The target is a glyoxalase-like domain-containing protein from Aquimarina.

Target sequence: MSKLFSHASCVLPVSNIDRSIEFYTNKLGFEVTFSWNTPIDYAIVKRENIEIHLTLKEGYEKDEFIHTNIYVFVNDIQLLHEEYTSKHVTFYRDLNDQEYGMTDFDIMDLDGHILTFGMIN

Starting nanobody, numbered sequentially along the chain: QVQLQESGGGLVQAGGSLRLSCAASGRTDSIPEMGWFRQAPGKEREFVAAVVWVNDRTYNADSVKGRFTISRDNAKNTVSLQMNSLKPEDTAVYYCAAGPYLKSGLGKNIYWGQGTQVTVSS

A model of the two together, with the target as the first chain:
């Protein structure tokens, strides 16, 4: 029996797509798998099975409600944290054990979107 | 592990200004945001303003936009709240807070100061 659903991706508006692509690839280890138009106004970045779409919105400013935009489950959170530390990634919320049974941290991107990376305690 | 000490409260006439300060000490290397809440008599504590530590982005409650400005001093782990054009409705105990997601209220493990009284007389 085939599954009805395949996968999901988040779509994030960004104010400067070239700089966002640079952040996700150079700092967070994603690769560009798709880009649209010249100059680029839409891109897909992917790392393993995690896919994020970036859509250019010139003048975009995220509202003042700060929240996690995507939760990424990680098989080795310590290794990922070490990688991001060595790349001088700034953590919005550093690695910590949570009451809900996860060890996780938050990264804030250039537009204020939050990626939470976590592993079960 | 984080201690917050407020200063700068007091009595001021309507239309006047005050500057609050909050110093953080202890384990300050991982504070996501610092900011201010206030609680007037008989009311719930409400968000006033915050600064996000990693990128210096600031957020204000609608009721104080244009009148209050939050700023930070990275070298001293200090935030300040410049309060201009004060109104009697701004009378409250002002609390410094440190932790994640201050404006949204989704955060856990928020550290609180003891509060400083601001009184605005007409």
């Amino acid at each position: 029996m085939s599954k009805l659903f395949s996968h999901a991706s988040c779509v994030l508006p960004v104010s400067n797509i070239d700089r966002s692509i640079e952040f996700y690839t150079n700092k967070l280890g994603f690769e560009v798998t798709f880009s649209w138009n010249t100059p680029i106004d839409y891109a897909i970045v992917k790392r393993e099975n995690i896919e994020i779409h970036l859509t250019l919105k010139e003048g975009y400013e995220k509202d003042e409600f700060i929240h996690t935009n995507i939760y990424v489950f990680v098989n080795d959170i310590q290794l990922l944290h070490e990688e991001y530390t060595s790349k001088h990634v700034t953590f919005y919320r550093d690695l910590n054990d949570q009451e809900y049974g996860m060890t996780d941290f938050d990264i804030m991107d250039l537009d204020g979107h939050i990626l939470t990376f976590g592993m079960i305690n | 592990q984080v201690q917050l000490q407020e200063s700068g409260g007091g009595l001021v006439q309507a239309g006047g200004s005050l500057r609050l300060s909050c110093a953080a000490s202890g384990r300050t290397d991982s504070i996501p945001e610092m900011g201010w809440f206030r609680q007037a008599p008989g009311k719930e504590r409400e968000f006033v303003a915050a600064v996000v530590w990693v990128n210096d982005r600031t957020y204000n409650a609608d009721s104080v936009k244009g009148r209050f400005t939050i700023s930070r001093d990275n070298a001293k782990n200090t935030v300040s709240l410049q309060m201009n054009s004060l109104k009697p409705e701004d009378t409250a105990v002002y609390y410094c807070a440190a932790g994640p997601y201050l404006k949204s209220g989704l955060g856990k493990n928020i550290y609180w100061g003891q509060g400083t009284q601001v009184t605005v007389s007409s």

Every structure and binding outcome here is computed rather than measured.

## Variant 1: V54I, P100N

V54I with P100N: a better predicted binder. In CDR2, Ile54 keeps target Met108 and trades Thr90 and Tyr92 for Leu110, a plausible partner for a larger hydrophobic side chain. In CDR3, Asn100 touches target Tyr92 as well as Arg93. Either replacement could be responsible, and both enter the template, the best design so far.

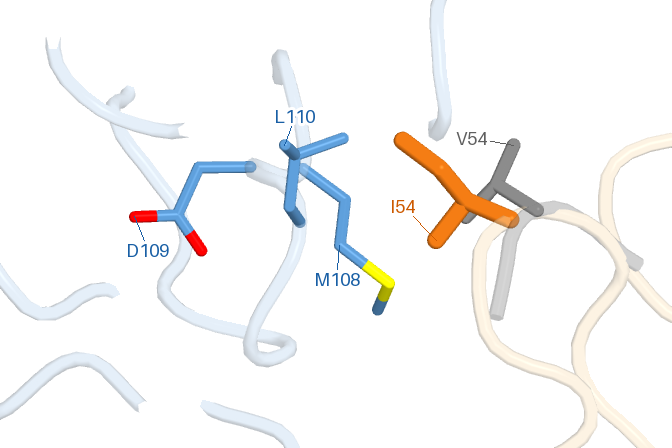
V54I beside target Met108, Asp109 and Leu110, with the old side chain gray, the new one orange and target residues blue. These views use one predicted model apiece and draw its polar contacts as dashes; a bond that most other predictions lack is treated as absent in the text.

## Variant 2: K108Q

For K108Q, predicted binding is up. Binder Lys108 only grazes target Gln98, whereas Gln108 hydrogen-bonds to Asn96 and Gln98 and rests against Arg93. A neutral amide can donate and accept hydrogen bonds, and probably suits an arginine neighbor better than a positive charge does. Gln108 joins the template.

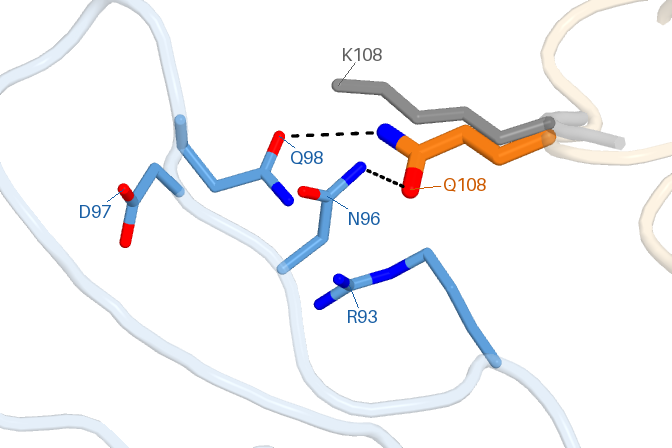
K108Q with target Arg93, Asn96 and Gln98.

## Variant 3: S104E

Applied to the template, S104E strongly disfavors predicted binding. Binder Ser104 has no stable partner, while Glu104 forms a salt bridge with target Lys27 in a different binding orientation. The new charge pair apparently cannot make up for leaving the old arrangement, and the template stays.

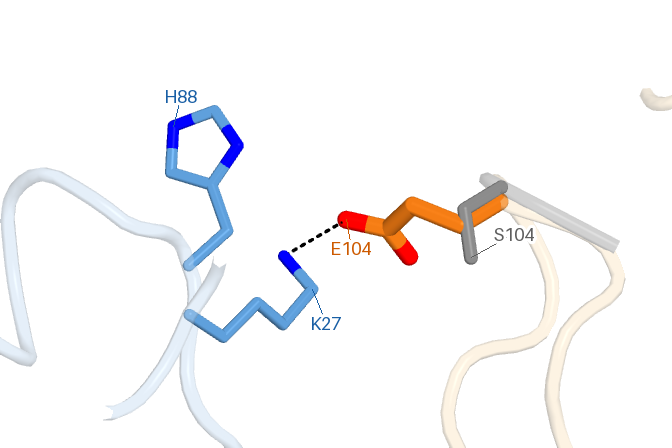
S104E with target Lys27 and His88, the binders superimposed.

## Variant 4: P32A, S104E

P32A with S104E seems to diminish predicted affinity sharply and is dropped. The template's Pro32 lies against target Tyr92, but this variant cannot be placed reliably, so there are no new contacts to explain the loss.

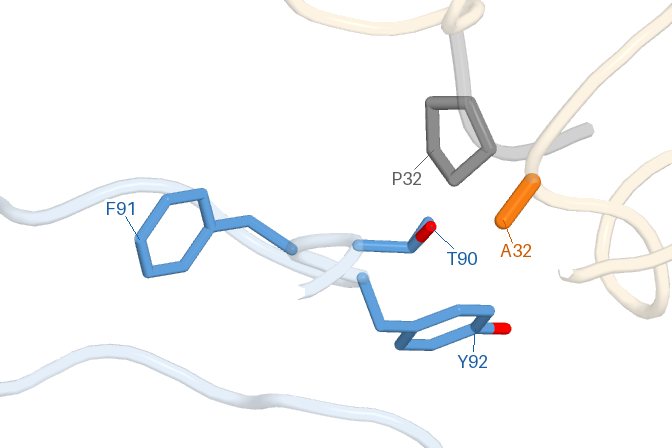
P32A with target Thr90, Phe91 and Tyr92.

## Variant 5: R57L, N100P

With R57L and N100P, modelled binding trails the template's by far. Binder Leu57 touches target Lys62 but cannot make arginine's hydrogen bond to its backbone. Binder Pro100 retains target Tyr92, yet both it and Gln108 lose target Arg93. Either replacement could be costly, and neither is kept.

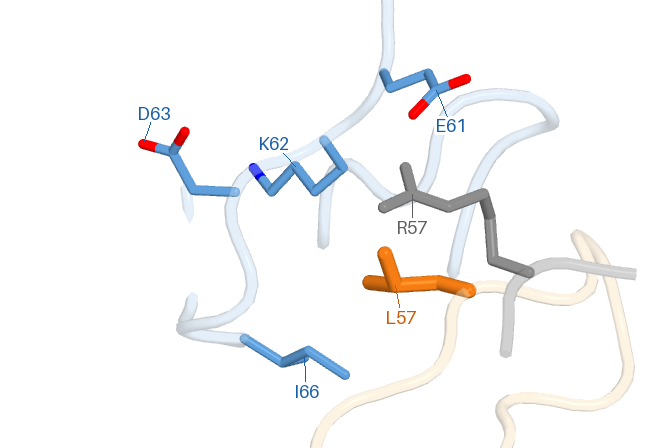
R57L with target Glu61, Lys62 and Ile66.

## Variant 6: P32R, Y59H

P32R with Y59H: a much worse predicted binder. Binder Arg32 adds a hydrogen bond to the backbone of target Phe91, and His59 exchanges target Glu64 for Phe65. Binder Arg57 leaves the target's Lys62 backbone for Asp111, while binder Asn100 and Tyr101 lose target Arg93. The losses appear to outweigh the gains, so the template stands.

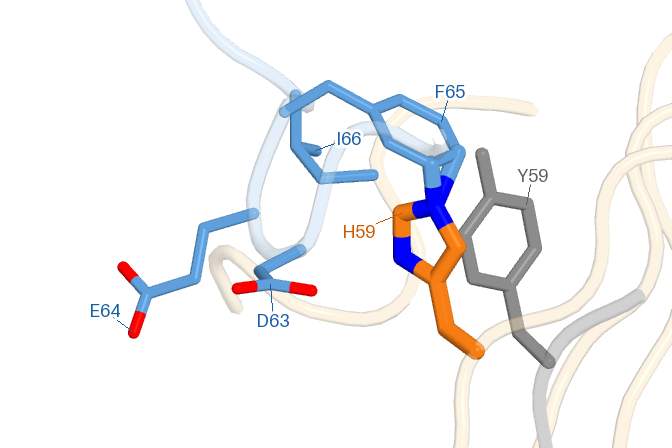
Y59H with target Glu64, Phe65 and Ile66.

## Variant 7: E33D, I54L

The prediction for E33D with I54L is that binding is down. The binder's shorter Asp33 still hydrogen-bonds to target Tyr92, while Leu54 gives up target Leu110 for Thr90 and Tyr92. The nanobody shifts and its Arg57 loses the bond to target Lys62, suggesting that side-chain length or branching helps seat it. Neither replacement is retained.

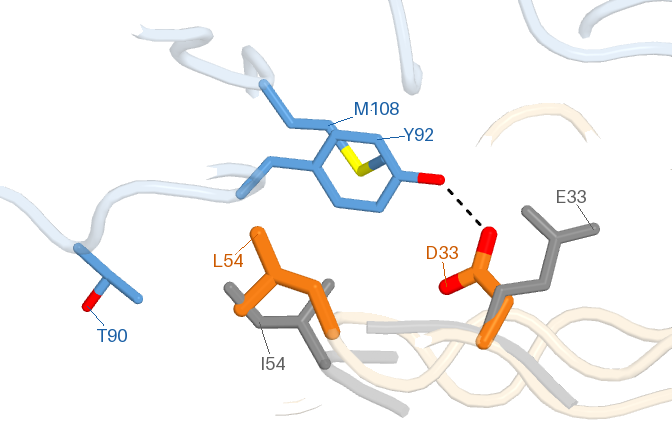
E33D and I54L with target Thr90, Tyr92 and Met108, the binders superimposed.

## Variant 8: E33L, Q108N

On the template, E33L with Q108N heavily disfavors computed binding and is discarded. No dependable complex emerges. Binder Leu33 cannot reproduce glutamate's hydrogen bond to target Tyr92, and Asn108 may be too short for target Asn96 and Gln98.

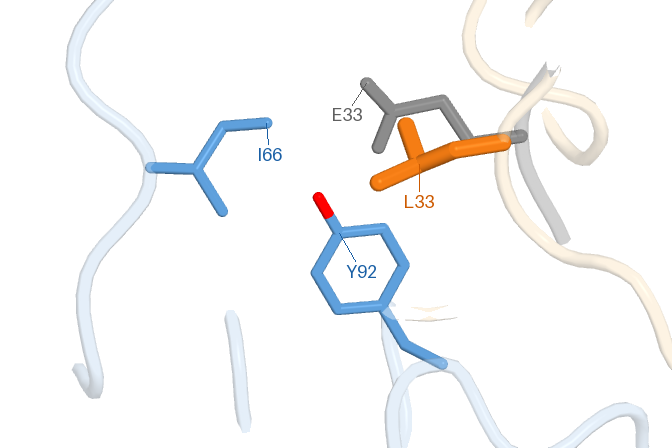
E33L overlaid on the template's pose, with target Ile66 and Tyr92.

## Variant 9: D29T

D29T seems to leave predicted affinity intact. Aspartate and threonine at this CDR1 position both merely brush target Thr90, so the charge probably matters little. The template keeps Asp29.

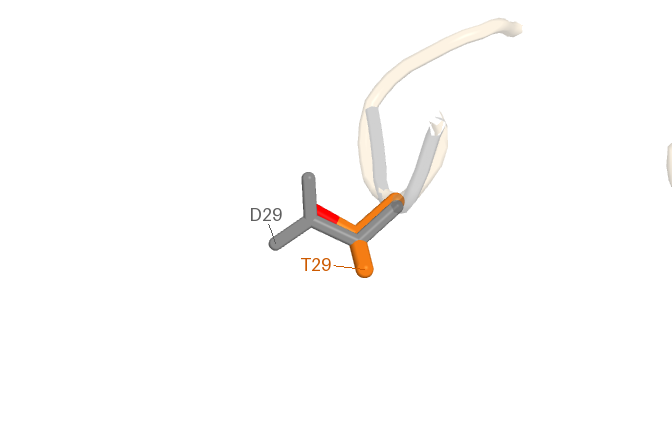
D29T, with no target residue near enough to draw.

## Variant 10: S104E, L106R

With S104E and L106R, predicted binding surpasses the template's. Neither original residue holds a steady contact. Binder Glu104 now lies against target Phe65 and Ile66 and hydrogen-bonds to the Ile66 backbone, while Arg106 only skims target Ile66 and His67. Since S104E alone fares badly, the arginine may help indirectly, perhaps by balancing the loop's charge. Both are carried forward.

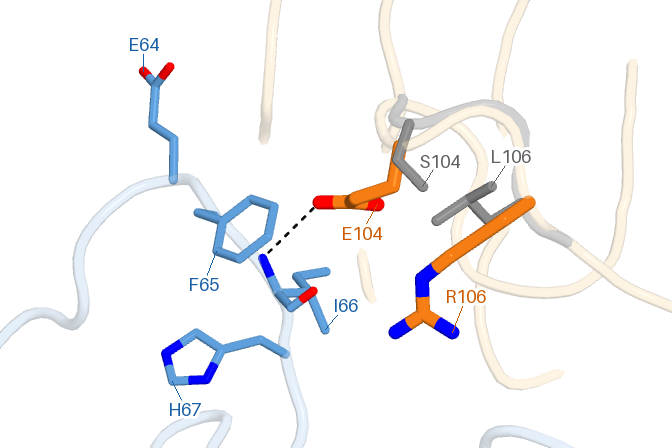
S104E and L106R with target Phe65, Ile66 and His67.

## Variant 11: N100P

N100P: a far worse predicted binder, so Asn100 stays. Proline still touches target Tyr92 and Arg93, but binder Gln108 loses Arg93, as in variant 5. This isolated reversal supports a role for Asn100 in the first gain; proline's rigid ring may constrain CDR3 unfavorably.

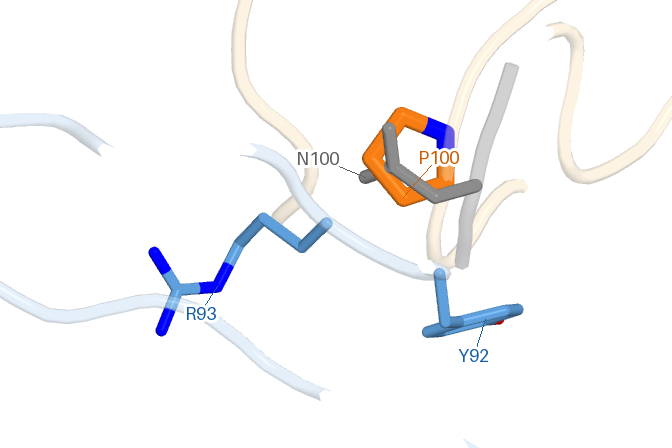
N100P with target Tyr92 and Arg93.

## Variant 12: S30Y, R106G

For S30Y with R106G, expected binding is steeply down, and the binder finds no reliable placement. Both original residues contact the target only faintly, so contacts do not explain the result. Tyrosine's bulk or the loss of arginine near binder Glu104 could be responsible. Both replacements are dropped.

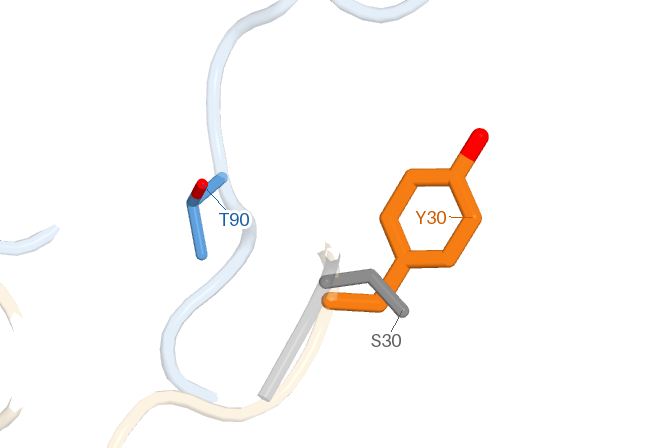
S30Y overlaid on the template's pose, with target Thr90.

## Variant 13: E33S, N55S

Applied together, E33S and N55S strongly disfavor predicted binding. In the template, which stands, Glu33 hydrogen-bonds to target Tyr92 and Asn55 to the backbone of target Leu110. Serine may be too short for either job, although the variant's placement is too uncertain to tell.

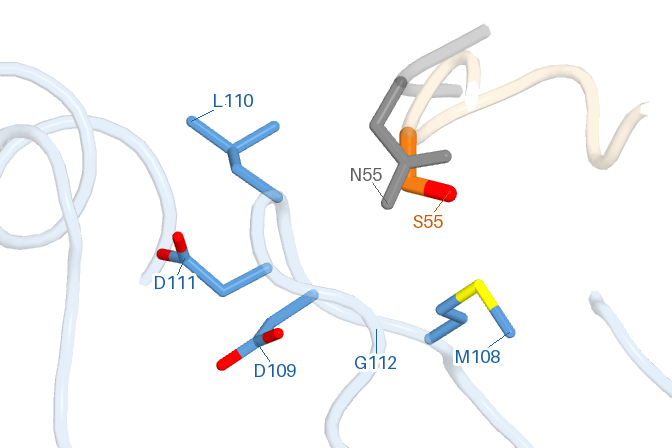
N55S with target Met108 through Gly112.

## Variant 14: I54V, R57F

I54V with R57F seems to lower modelled affinity and is set aside. Binder Val54 keeps target Met108 but loses Asp109 and Leu110. Binder Phe57 touches target Lys62 and Asp111, forfeiting the salt bridge to Glu61 and the hydrogen bond to the Lys62 backbone. Reduced packing and lost polar bonds may both contribute.

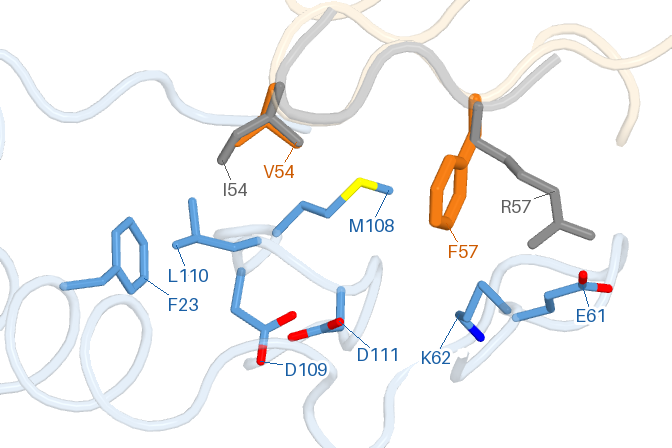
I54V and R57F with target Glu61, Lys62, Met108 and Leu110.

## Variant 15: Y101F, E104V

With Y101F and E104V, predicted binding falls far behind the template's. Binder Tyr101 touches target Ile66, Tyr92 and Arg93 and hydrogen-bonds to Asp106; Phe101, lacking the hydroxyl, holds no stable contact as the nanobody shifts. Binder Val104 still meets target Phe65 and the Ile66 backbone. This hints at Y101F as the costlier replacement, though neither is tested alone. Neither is kept.

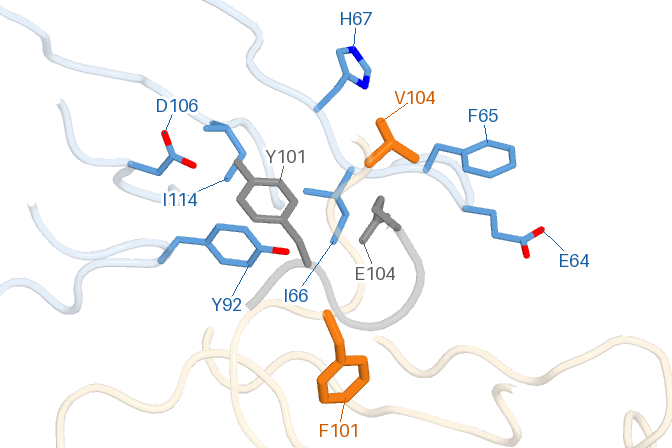
Y101F and E104V with target Phe65, Ile66, Tyr92 and Asp106.

## The resulting design

The best design is variant 10, carrying V54I, P100N, S104E, L106R and K108Q. It is predicted to bind far better than the starting nanobody, with a confidently modelled interface.

Final sequence: QVQLQESGGGLVQAGGSLRLSCAASGRTDSIPEMGWFRQAPGKEREFVAAVVWINDRTYNADSVKGRFTISRDNAKNTVSLQMNSLKPEDTAVYYCAAGNYLKEGRGQNIYWGQGTQVTVSS

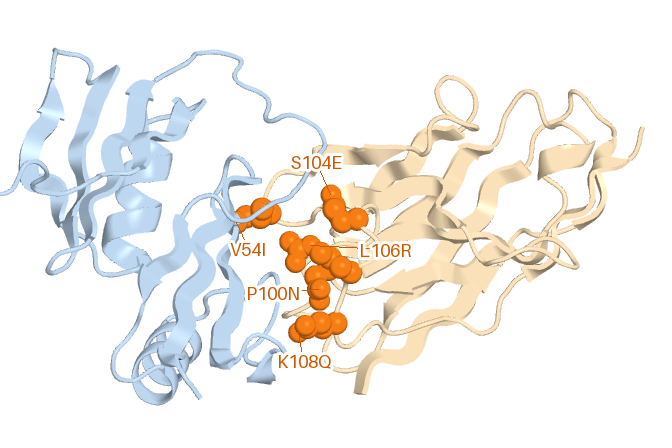
The whole final complex, target pale blue and binder pale orange, with side chains that differ from the start as orange spheres.

## What the target favors

The predictions favor a binder that surrounds target Tyr92 with Pro32, Glu33, Asn100 and Tyr101, the last also bonding to target Asp106. Single replacements give the clearest guidance: asparagine over proline at binder position 100, and glutamine over lysine at 108, facing target Arg93, Asn96 and Gln98.

Paired replacements suggest keeping the binder's branched, hydrophobic Ile54 against target Met108 and Leu110, the Asn55 amide at the target's Leu110 backbone, and positively charged Arg57 by target Glu61 and Lys62. Binder Tyr59, Lys65 and Lys103 engage target Glu64, though the lysines are never varied. Binder Glu104 is favored only alongside Arg106.

The predictions argue against separating that pair, restoring Pro100, or shortening or removing the binder's hydrogen-bonding side chains at 33, 55, 57, 101 and 108. New contacts that come with a displaced nanobody do not improve predicted binding in any variant here.